Engineer: What is the target, and where is the site?

Analyst: It is an AraC family transcriptional regulator from Bacteroidota, possibly just one domain of it. The site is mostly helical, with adjoining loops and the start of the chain. Every structure and outcome here is computed by a model, and none rests on a binding measurement.

Engineer: The target sequence is: MAYSKADELFLEKLQDTINQNISNQDLDVEHLAEKMNMSRPTLYRKIKSISNLSPNELINLARLKKAAELLNEGLLKIYEISEMVGYSSQSHFGRNFAKQFGMSPTDYLNSRNTEKK

The starting nanobody, numbered sequentially like the target, is: QVQLVESGGGLVQPGGSLRLSCVASGFGYYSPVDNWFRQAPGKEREFVAGVITILGLTYYADSVKGRFTVSRDDAKNTVYLQMNSLKPEDTGVYYCKRTISFSDDALWGQGTQVTVSS

Co-folded model of the target and the binder:
């Protein structure tokens, strides 16, 4: 059984909406639901059914993935990256990053720097 | 018609590793979300790991974070689960699932047995 065109469009809009708002510290489930033109319960059901994630978990994962991408580029300081992905606290960013990736943002950057140069 | 076939299970000692594969056969639609679930005897099926390809995201149950890694090879239409530092509580039948939005008609594989025992 294949997923529908409507499901494809939902995922594309979801991706675009999160990416466009990822640096906004106020992005939360309510804000995402408004941008997606649906109620919070509807958004929850749709995201949960396809991913087994809550909307809040999805937002957090997307922020941390973007942070890792920015660290790999090597152009920004860790505090700048934390702000660019919507964290108001660098210590909170560091803890969540470590929980997700198994190492601190600093260690992540250092592991990248010890690869062949 | 798409069918999902898991493989790579087996018997392994605690601390060991296994790599599971889930191949989509019958050449059909690309699935944007792939999940791994597991079920131990007498327990409910539980989520293990997922990948949302369109968002470039991987995610894991807390019980397996840091030990398991999910990945996808689009050319082979295959999803992998690399399981390291295996524990007896990881024992169970592992299923891959292709999620179909808004539907109870999710595609499931037949499952592959993983047994972690000394």
């Amino acid at each position: 059984m294949a997923y529908s065109k409507a499901d494809e469009l939902f995922l594309e809009k979801l991706q675009d909406t999160i990416n466009q708002n990822i640096s906004n510290q106020d992005l939360d489930v309510e804000h995402l639901a408004e941008k997606m033109n649906m109620s919070r319960p509807t958004l929850y059901r749709k995201i949960k059914s396809i991913s087994n994630l809550s909307p809040n978990e999805l937002i957090n994962l997307a922020r941390l993935k973007k942070a890792a991408e920015l660290l790999n580029e090597g152009l920004l300081k860790i505090y700048e990256i934390s702000e660019m992905v919507g964290y108001s606290s660098q210590s909170h960013f560091g803890r969540n990053f470590a929980k997700q990736f198994g190492m601190s943002p600093t260690d992540y950057l250092n592991s990248r720097n010890t690869e062949k140069k | 018609q798409v069918q999902l076939v898991e493989s790579g299970g087996g018997l392994v000692q605690p601390g060991g590793s296994l790599r599971l594969s889930c191949v989509a056969s019958g050449f059909g639609y690309y699935s944007p979300v792939d999940n791994w679930f597991r079920q131990a005897p007498g327990k409910e099926r539980e989520f293990v790991a997922g990948v949302i390809t369109i968002l470039g995201l991987t995610y894991y149950a807390d019980s397996v974070k840091g030990r398991f890694t999910v990945s996808r090879d689009d050319a082979k239409n295959t999803v992998y689960l690399q399981m390291n530092s295996l524990k007896p509580e990881d024992t169970g039948v592992y299923y891959c699932k292709r999620t179909i939005s808004f539907s109870d008609d999710a595609l499931w594989g037949q499952g592959t047995q993983v047994t972690v025992s000394s």

The first candidate changes binder Leu57 to Arg in CDR2 and Ile100 to Val in CDR3. What do the old residues touch?

Analyst: The model cannot place the starting design reliably, so no contacts can be assigned. The pair is predicted to be damaging. Placement stays uncertain and offers no explanation, and the start remains the working design.

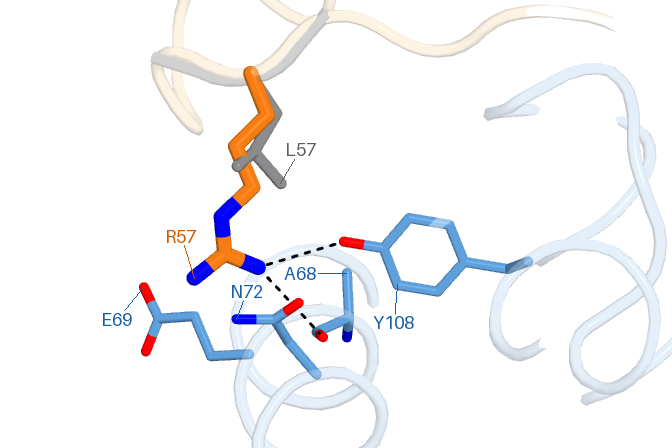
Binder Leu57 to Arg near target Ala68, Glu69, Asn72 and Tyr108, with the old binder laid onto the new pose; in close-ups the old side chain is gray, the new one orange and target residues blue. Throughout, dashed lines are the polar contacts of just the one model drawn; a bond that most other predictions lack is treated as absent in the text.

Engineer: What about binder Gly56 to Trp with Asp105 to Phe?

Analyst: Neither old residue has a known partner. This candidate is less likely to bind, by the model, and two added aromatic rings bring no dependable pose.

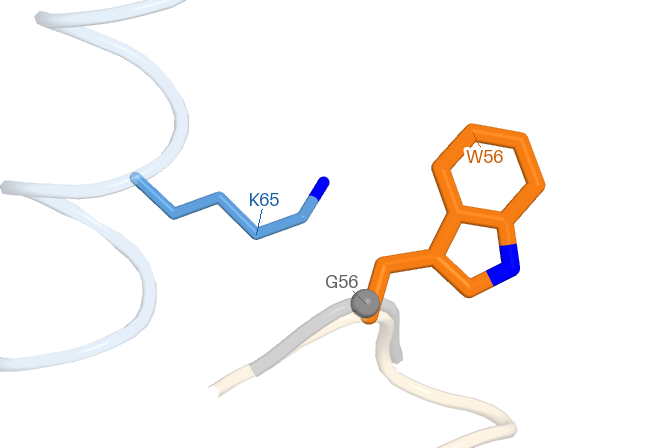
Binder Gly56 to Trp, with target Lys65.

Engineer: And binder Gly56 to Ser with Thr99 to Tyr?

Analyst: Again there are no old contacts to go on. The changes are predicted to be tolerated, without gain. The pose stays unresolved, and the working design stands.

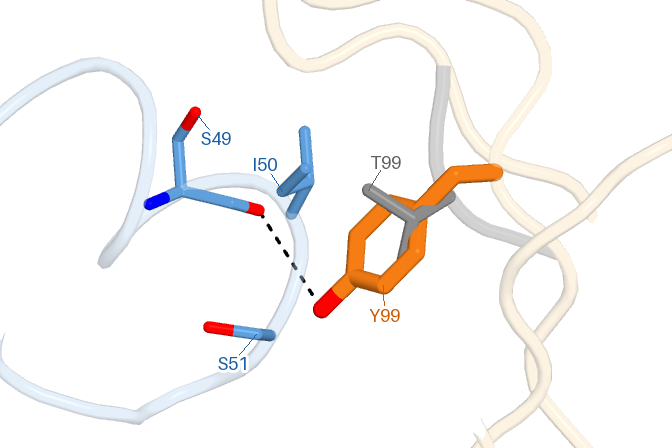
Binder Thr99 to Tyr, with target Ser49, Ile50 and Ser51.

Engineer: Suppose binder Tyr29, in CDR1, goes to Phe alone.

Analyst: Its surroundings are equally uncertain. Removing the hydroxyl is predicted to be neutral and settles no pose, so it is not kept.

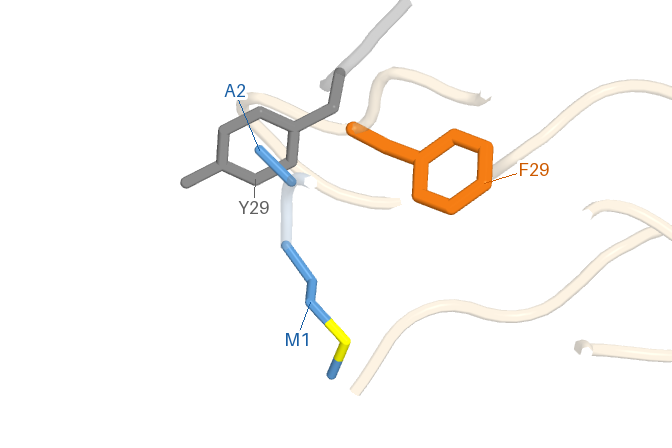
Binder Tyr29 to Phe, with target Met1 and Ala2.

Engineer: Now combine binder Tyr29 to Phe, Pro32 to Ile and Leu57 to Ile.

Analyst: None of the three starts with a reliable contact. Together they are predicted to be strongly advantageous, and this becomes the working design. A credible pose appears, with binder Ile32 against target Leu11 and Ile50, and binder Ile57 against target Leu58, Leu61 and Ala62. Phe29 has no consistent partner. Covering two hydrophobic patches plausibly anchors the nanobody, though the isoleucines' contributions cannot be separated.

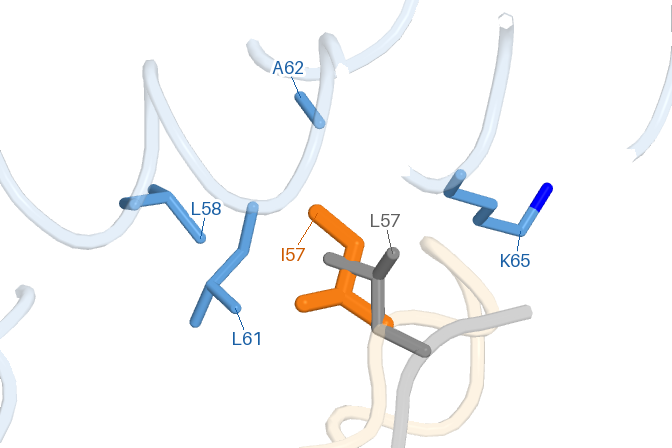
Binder Leu57 to Ile, with target Leu58, Leu61, Ala62 and Lys65.

Engineer: What does binder Tyr59 to Phe do?

Analyst: This CDR2 tyrosine rests on target Ser51 and Leu53. The change is predicted to be advantageous and is carried forward. Phe keeps both partners, while binder Ile32 loses target Ile50. The hydroxyl may be unhelpful here, but the contacts do not explain the gain.

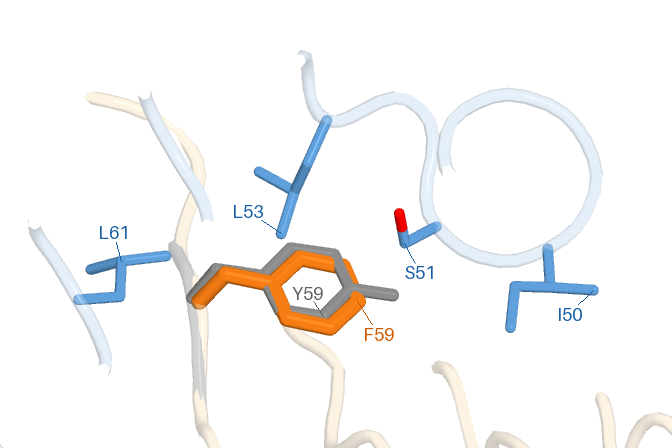
Binder Tyr59 to Phe, with target Ile50, Ser51, Leu53 and Leu61.

Engineer: How about binder Ile54 to Leu, Ile57 to Leu and Thr58 to Glu?

Analyst: Ile54 meets target Glu8, Leu11 and Glu12, and its backbone hydrogen-bonds to target Gln15. Ile57 covers target Leu58, Leu61 and Ala62, and the Thr58 backbone bonds to target Gln100. The set is predicted to be damaging and is dropped. Leu54 gains target Tyr3 but loses Glu12 and the Gln15 bond, Leu57 trades target Leu61 for Lys65, and Glu58 keeps the backbone bond. Binder Leu55 also leaves target Leu58. Isoleucine's branching may fit better, though no change is isolated.

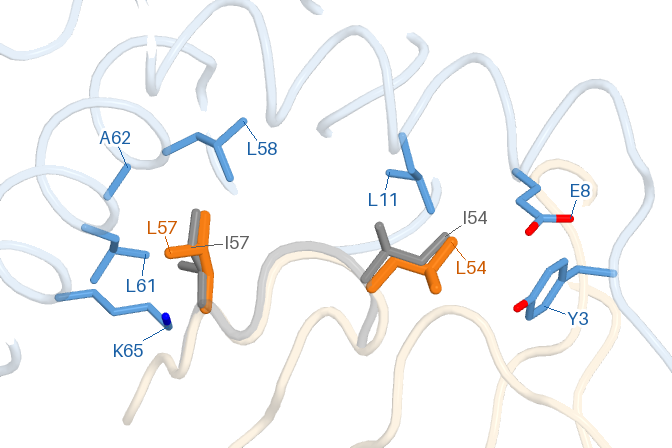
Binder Ile54 to Leu and Ile57 to Leu, with target Tyr3, Glu8, Leu11, Leu58, Leu61, Ala62 and Lys65.

Engineer: Take binder Ile57 to Tyr with Phe59 to Leu.

Analyst: Ile57 sits on that same patch around target Leu58, and Phe59 on target Ser51 and Leu53. By the model, this candidate is far less likely to bind. No trustworthy pose survives. Tyrosine may be too bulky for the patch, but either change could be responsible.

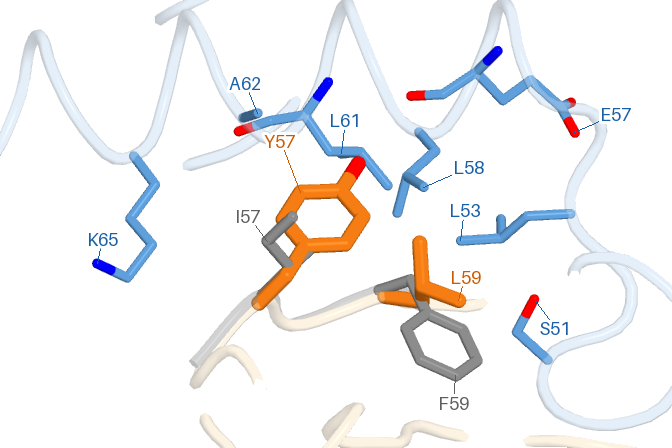
Binder Ile57 to Tyr and Phe59 to Leu, laid onto the earlier pose, with target Ser51, Leu53, Leu58, Leu61 and Ala62.

Engineer: In CDR1, what about Tyr30 to Leu and Val33 to Gly?

Analyst: Binder Tyr30 lies against target Tyr3, and Val33 against target Ile50. The pair is predicted to be highly advantageous, giving a new working design with a shifted pose. Leu30 contacts target Met1, Ala2 and Tyr3 and forms a backbone-to-backbone hydrogen bond with Ala2, while Gly33 only grazes target Ile50. Binder Phe29 now reaches target Tyr3 and Ser4, and Ile32 gains target Asp7, though contacts with target Glu12 and Gln100 are among those lost elsewhere. The smaller side chains may let CDR1 settle along the start of the target chain.

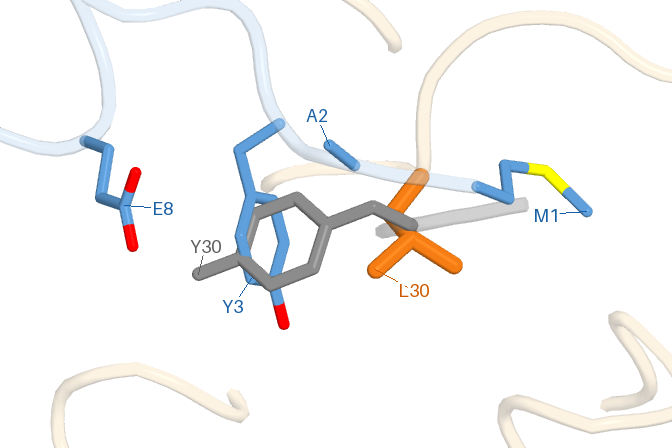
Binder Tyr30 to Leu, with target Met1, Ala2, Tyr3 and Glu8.

Engineer: Consider binder Ile32 to Leu, Ile52 to Asn and Thr58 to Ser.

Analyst: Ile32 spans target Asp7, Leu11 and Ile50, and Ile52 touches target Ile50 and Ser51. Thr58 just brushes target Leu61 and Gln100. The prediction is severely damaging, and the model can no longer place the binder with confidence. Reshaping one hydrophobic contact with target Ile50 and making another polar is a plausible cause.

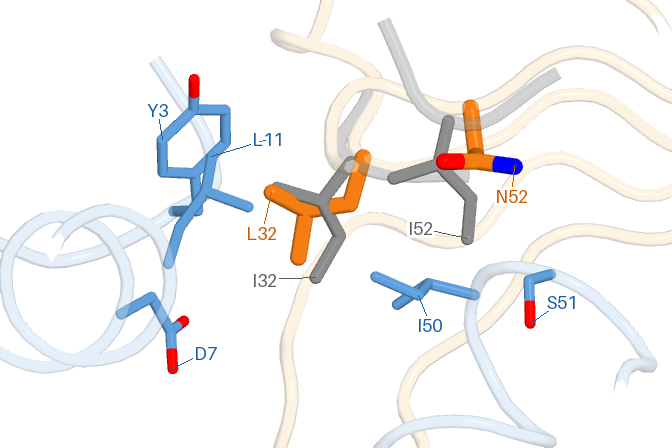
Binder Ile32 to Leu and Ile52 to Asn, with target Tyr3, Asp7, Leu11, Ile50 and Ser51.

Engineer: And binder Ser31 to Asp, with Thr99 to Val and Phe102 to Tyr in CDR3?

Analyst: Ser31 is at the edge of target Tyr3. Thr99 contacts target Ile50 and hydrogen-bonds to the backbone of target Ser49. Phe102 nestles among target Asp7, Phe10, Leu11, Lys46 and Ile50, with a backbone bond to Asp7. Binding becomes much less likely, by the model, and the pose is unresolved. Valine lacks threonine's hydroxyl, tyrosine adds one in a largely nonpolar spot, and aspartate brings charge toward an acidic helix. Any of these could contribute.

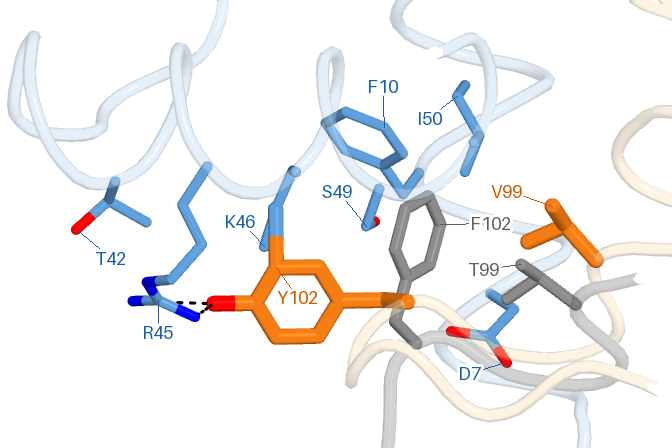
Binder Phe102 to Tyr and Thr99 to Val, with target Asp7, Phe10, Lys46, Ser49 and Ile50.

Engineer: What happens with binder Ile52 to Thr and Ile57 to Phe?

Analyst: Ile52 leans on target Ile50 and Ser51, and Ile57 on target Leu58 and Leu61. These changes are predicted to be very damaging, leaving no reliable placement. Less hydrophobic surface at one position and a bulky ring at the other may both spoil the fit.

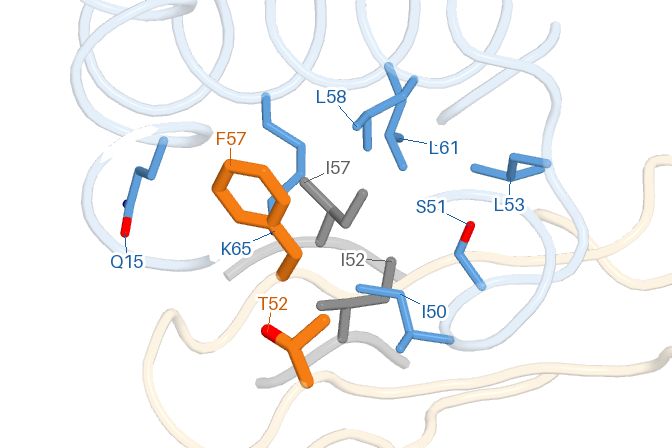
Binder Ile57 to Phe and Ile52 to Thr, with target Ile50, Ser51, Leu58 and Leu61.

Engineer: Then binder Ile52 to Tyr with Thr58 to Ser?

Analyst: Ile52 has those same partners, and Thr58 its faint contact with target Leu61 and Gln100. The model makes this candidate much less likely to bind and finds no firm pose. Asn, Thr and Tyr at binder position 52 all accompany large losses, suggesting a need for a medium-sized nonpolar residue, although none appears alone.

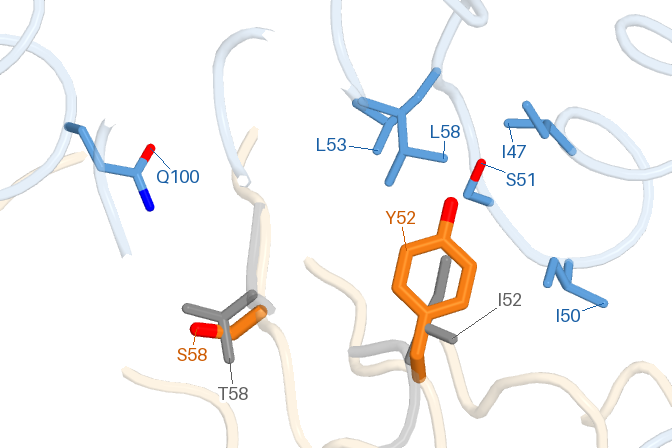
Binder Ile52 to Tyr and Thr58 to Ser, laid onto the earlier pose, with target Ile50, Ser51, Leu53 and Gln100.

Engineer: How do binder Thr53 to Glu and Phe59 to Ser fare?

Analyst: Thr53 skims target Tyr3, while Phe59 covers target Ser51, Leu53 and Leu61. The pair is predicted to be advantageous and enters the working design. Glu53 remains marginal to target Tyr3, Ser59 keeps only target Leu53, and binder Ile32 gains target Tyr3. The ring seems dispensable in this setting, but the contacts give no clear reason for the gain.

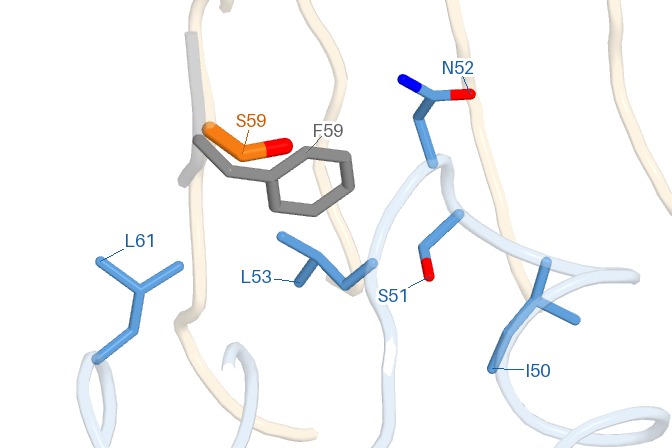
Binder Phe59 to Ser, with target Ile50, Ser51, Asn52, Leu53 and Leu61.

Engineer: What about binder Gly28 to Glu, Ile32 to Thr and Asp34 to Ser?

Analyst: Gly28 lightly meets target Met1 and Ala2, and Asp34 is as marginal to target Ile50. Ile32 bridges target Tyr3, Asp7, Leu11 and Ile50. This set is predicted to be heavily damaging. Glu28 and Ser34 stay peripheral, and Thr32 loses target Asp7. Hydrogen bonds vanish from binder Leu30 to target Ala2, binder Arg72 to target Tyr3, and binder Phe102 to target Asp7, although Phe102 gains one to target Ser49. The hold on the target's first residues probably loosens.

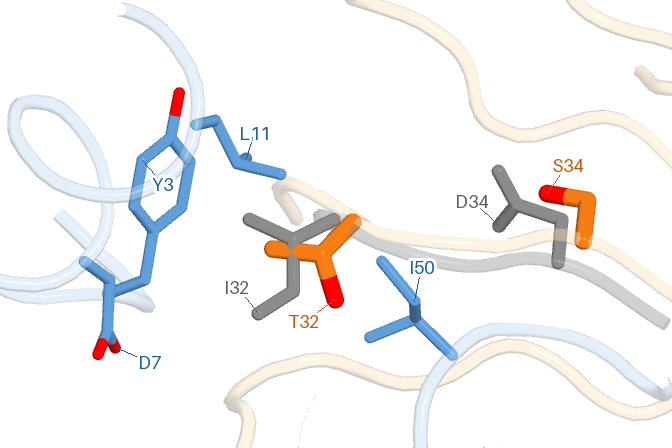
Binder Ile32 to Thr and Asp34 to Ser, with target Tyr3, Asp7, Leu11 and Ile50.

Engineer: Suppose binder Ser31 goes to Ile, Asp34 to Thr and Ser101 to Thr.

Analyst: Ser31 and Asp34 graze target Tyr3 and Ile50 respectively, and Ser101 hydrogen-bonds to target Asp7. The candidate is far less likely to bind, by the model. Ile31 and Thr34 have no steady partners, and Thr101 lies loosely by target Ser4 and Asp7 without the bond. Binder Leu30 exchanges target Met1 and Ala2 for Glu8, and binder Lys65 nears the like charge of target Lys99. The lost bond and altered CDR1 contacts may account for the decline.

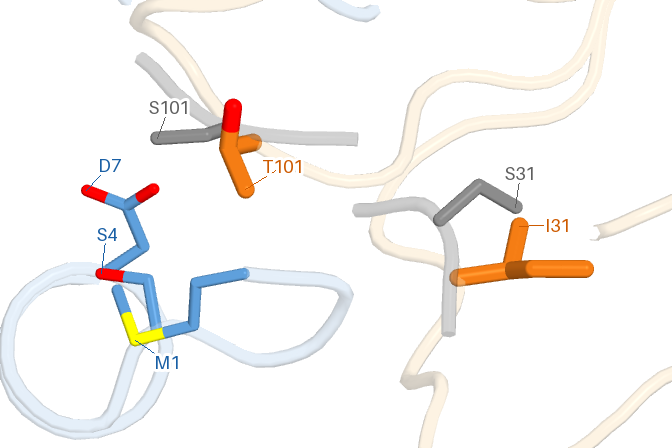
Binder Ser101 to Thr and Ser31 to Ile, with target Met1, Ser4 and Asp7.

Engineer: And binder Ile32 to Thr with Glu53 to Ala?

Analyst: Ile32 touches target Tyr3, Asp7, Leu11 and Ile50, and Glu53 skims target Tyr3. The changes are predicted to be strongly damaging. Thr32 retains only target Leu11 and Ile50, and Ala53 brushes target Leu11. Despite new contacts elsewhere, the bonds to target Ala2 and Tyr3 disappear again. Both Thr32 candidates lose them, suggesting that isoleucine helps hold this region in place.

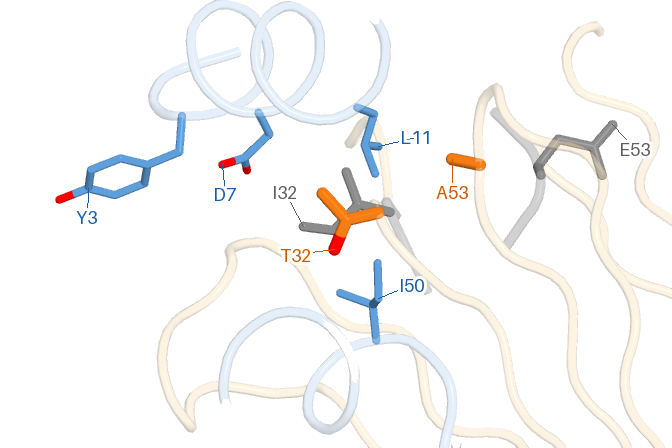
Binder Ile32 to Thr and Glu53 to Ala, with target Tyr3, Asp7, Leu11 and Ile50.

Engineer: Which design comes out best overall?

Analyst: The working design with binder Phe29, Leu30, Ile32, Gly33, Glu53, Ile57 and Ser59. By the model, it is far more likely to bind than the start and has a confident interface. Its sequence is: QVQLVESGGGLVQPGGSLRLSCVASGFGFLSIGDNWFRQAPGKEREFVAGVIEILGITSYADSVKGRFTVSRDDAKNTVYLQMNSLKPEDTGVYYCKRTISFSDDALWGQGTQVTVSS

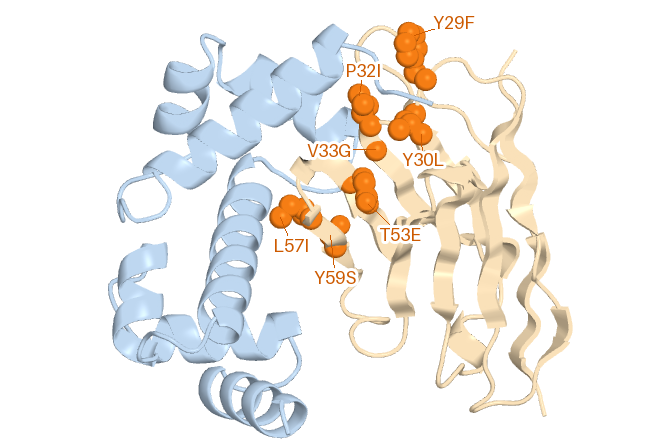
The whole final complex, with the target pale blue, the binder pale orange and side chains that differ from the start as orange spheres.

Engineer: So what does this target want from a binder?

Analyst: The predictions favor a hydrophobic center around target Leu11 and Ile50, supplied by binder Ile32, Ile52 and Phe102. Binder Ile54 and Leu55 extend it toward target Gln15, and Ile57 covers target Leu58, Leu61 and Ala62. Along the target's first residues, they favor nonpolar Phe29 and Leu30 in the binder, with Gly33 nearby.

They also favor small hydrogen-bonding side chains, with binder Thr99 reaching the backbone of target Ser49 and Ser101 reaching target Asp7. Binder Asn35 bonds to the backbone of target Ile50, and framework Arg72 to target Tyr3. Binder position 59 can be small.

They disfavor threonine at binder position 32, polar residues at 52, aromatic rings at 57, and changes that break the bonds to target Ala2, Tyr3 and Asp7. Most of these preferences come from grouped changes, so each is an inference.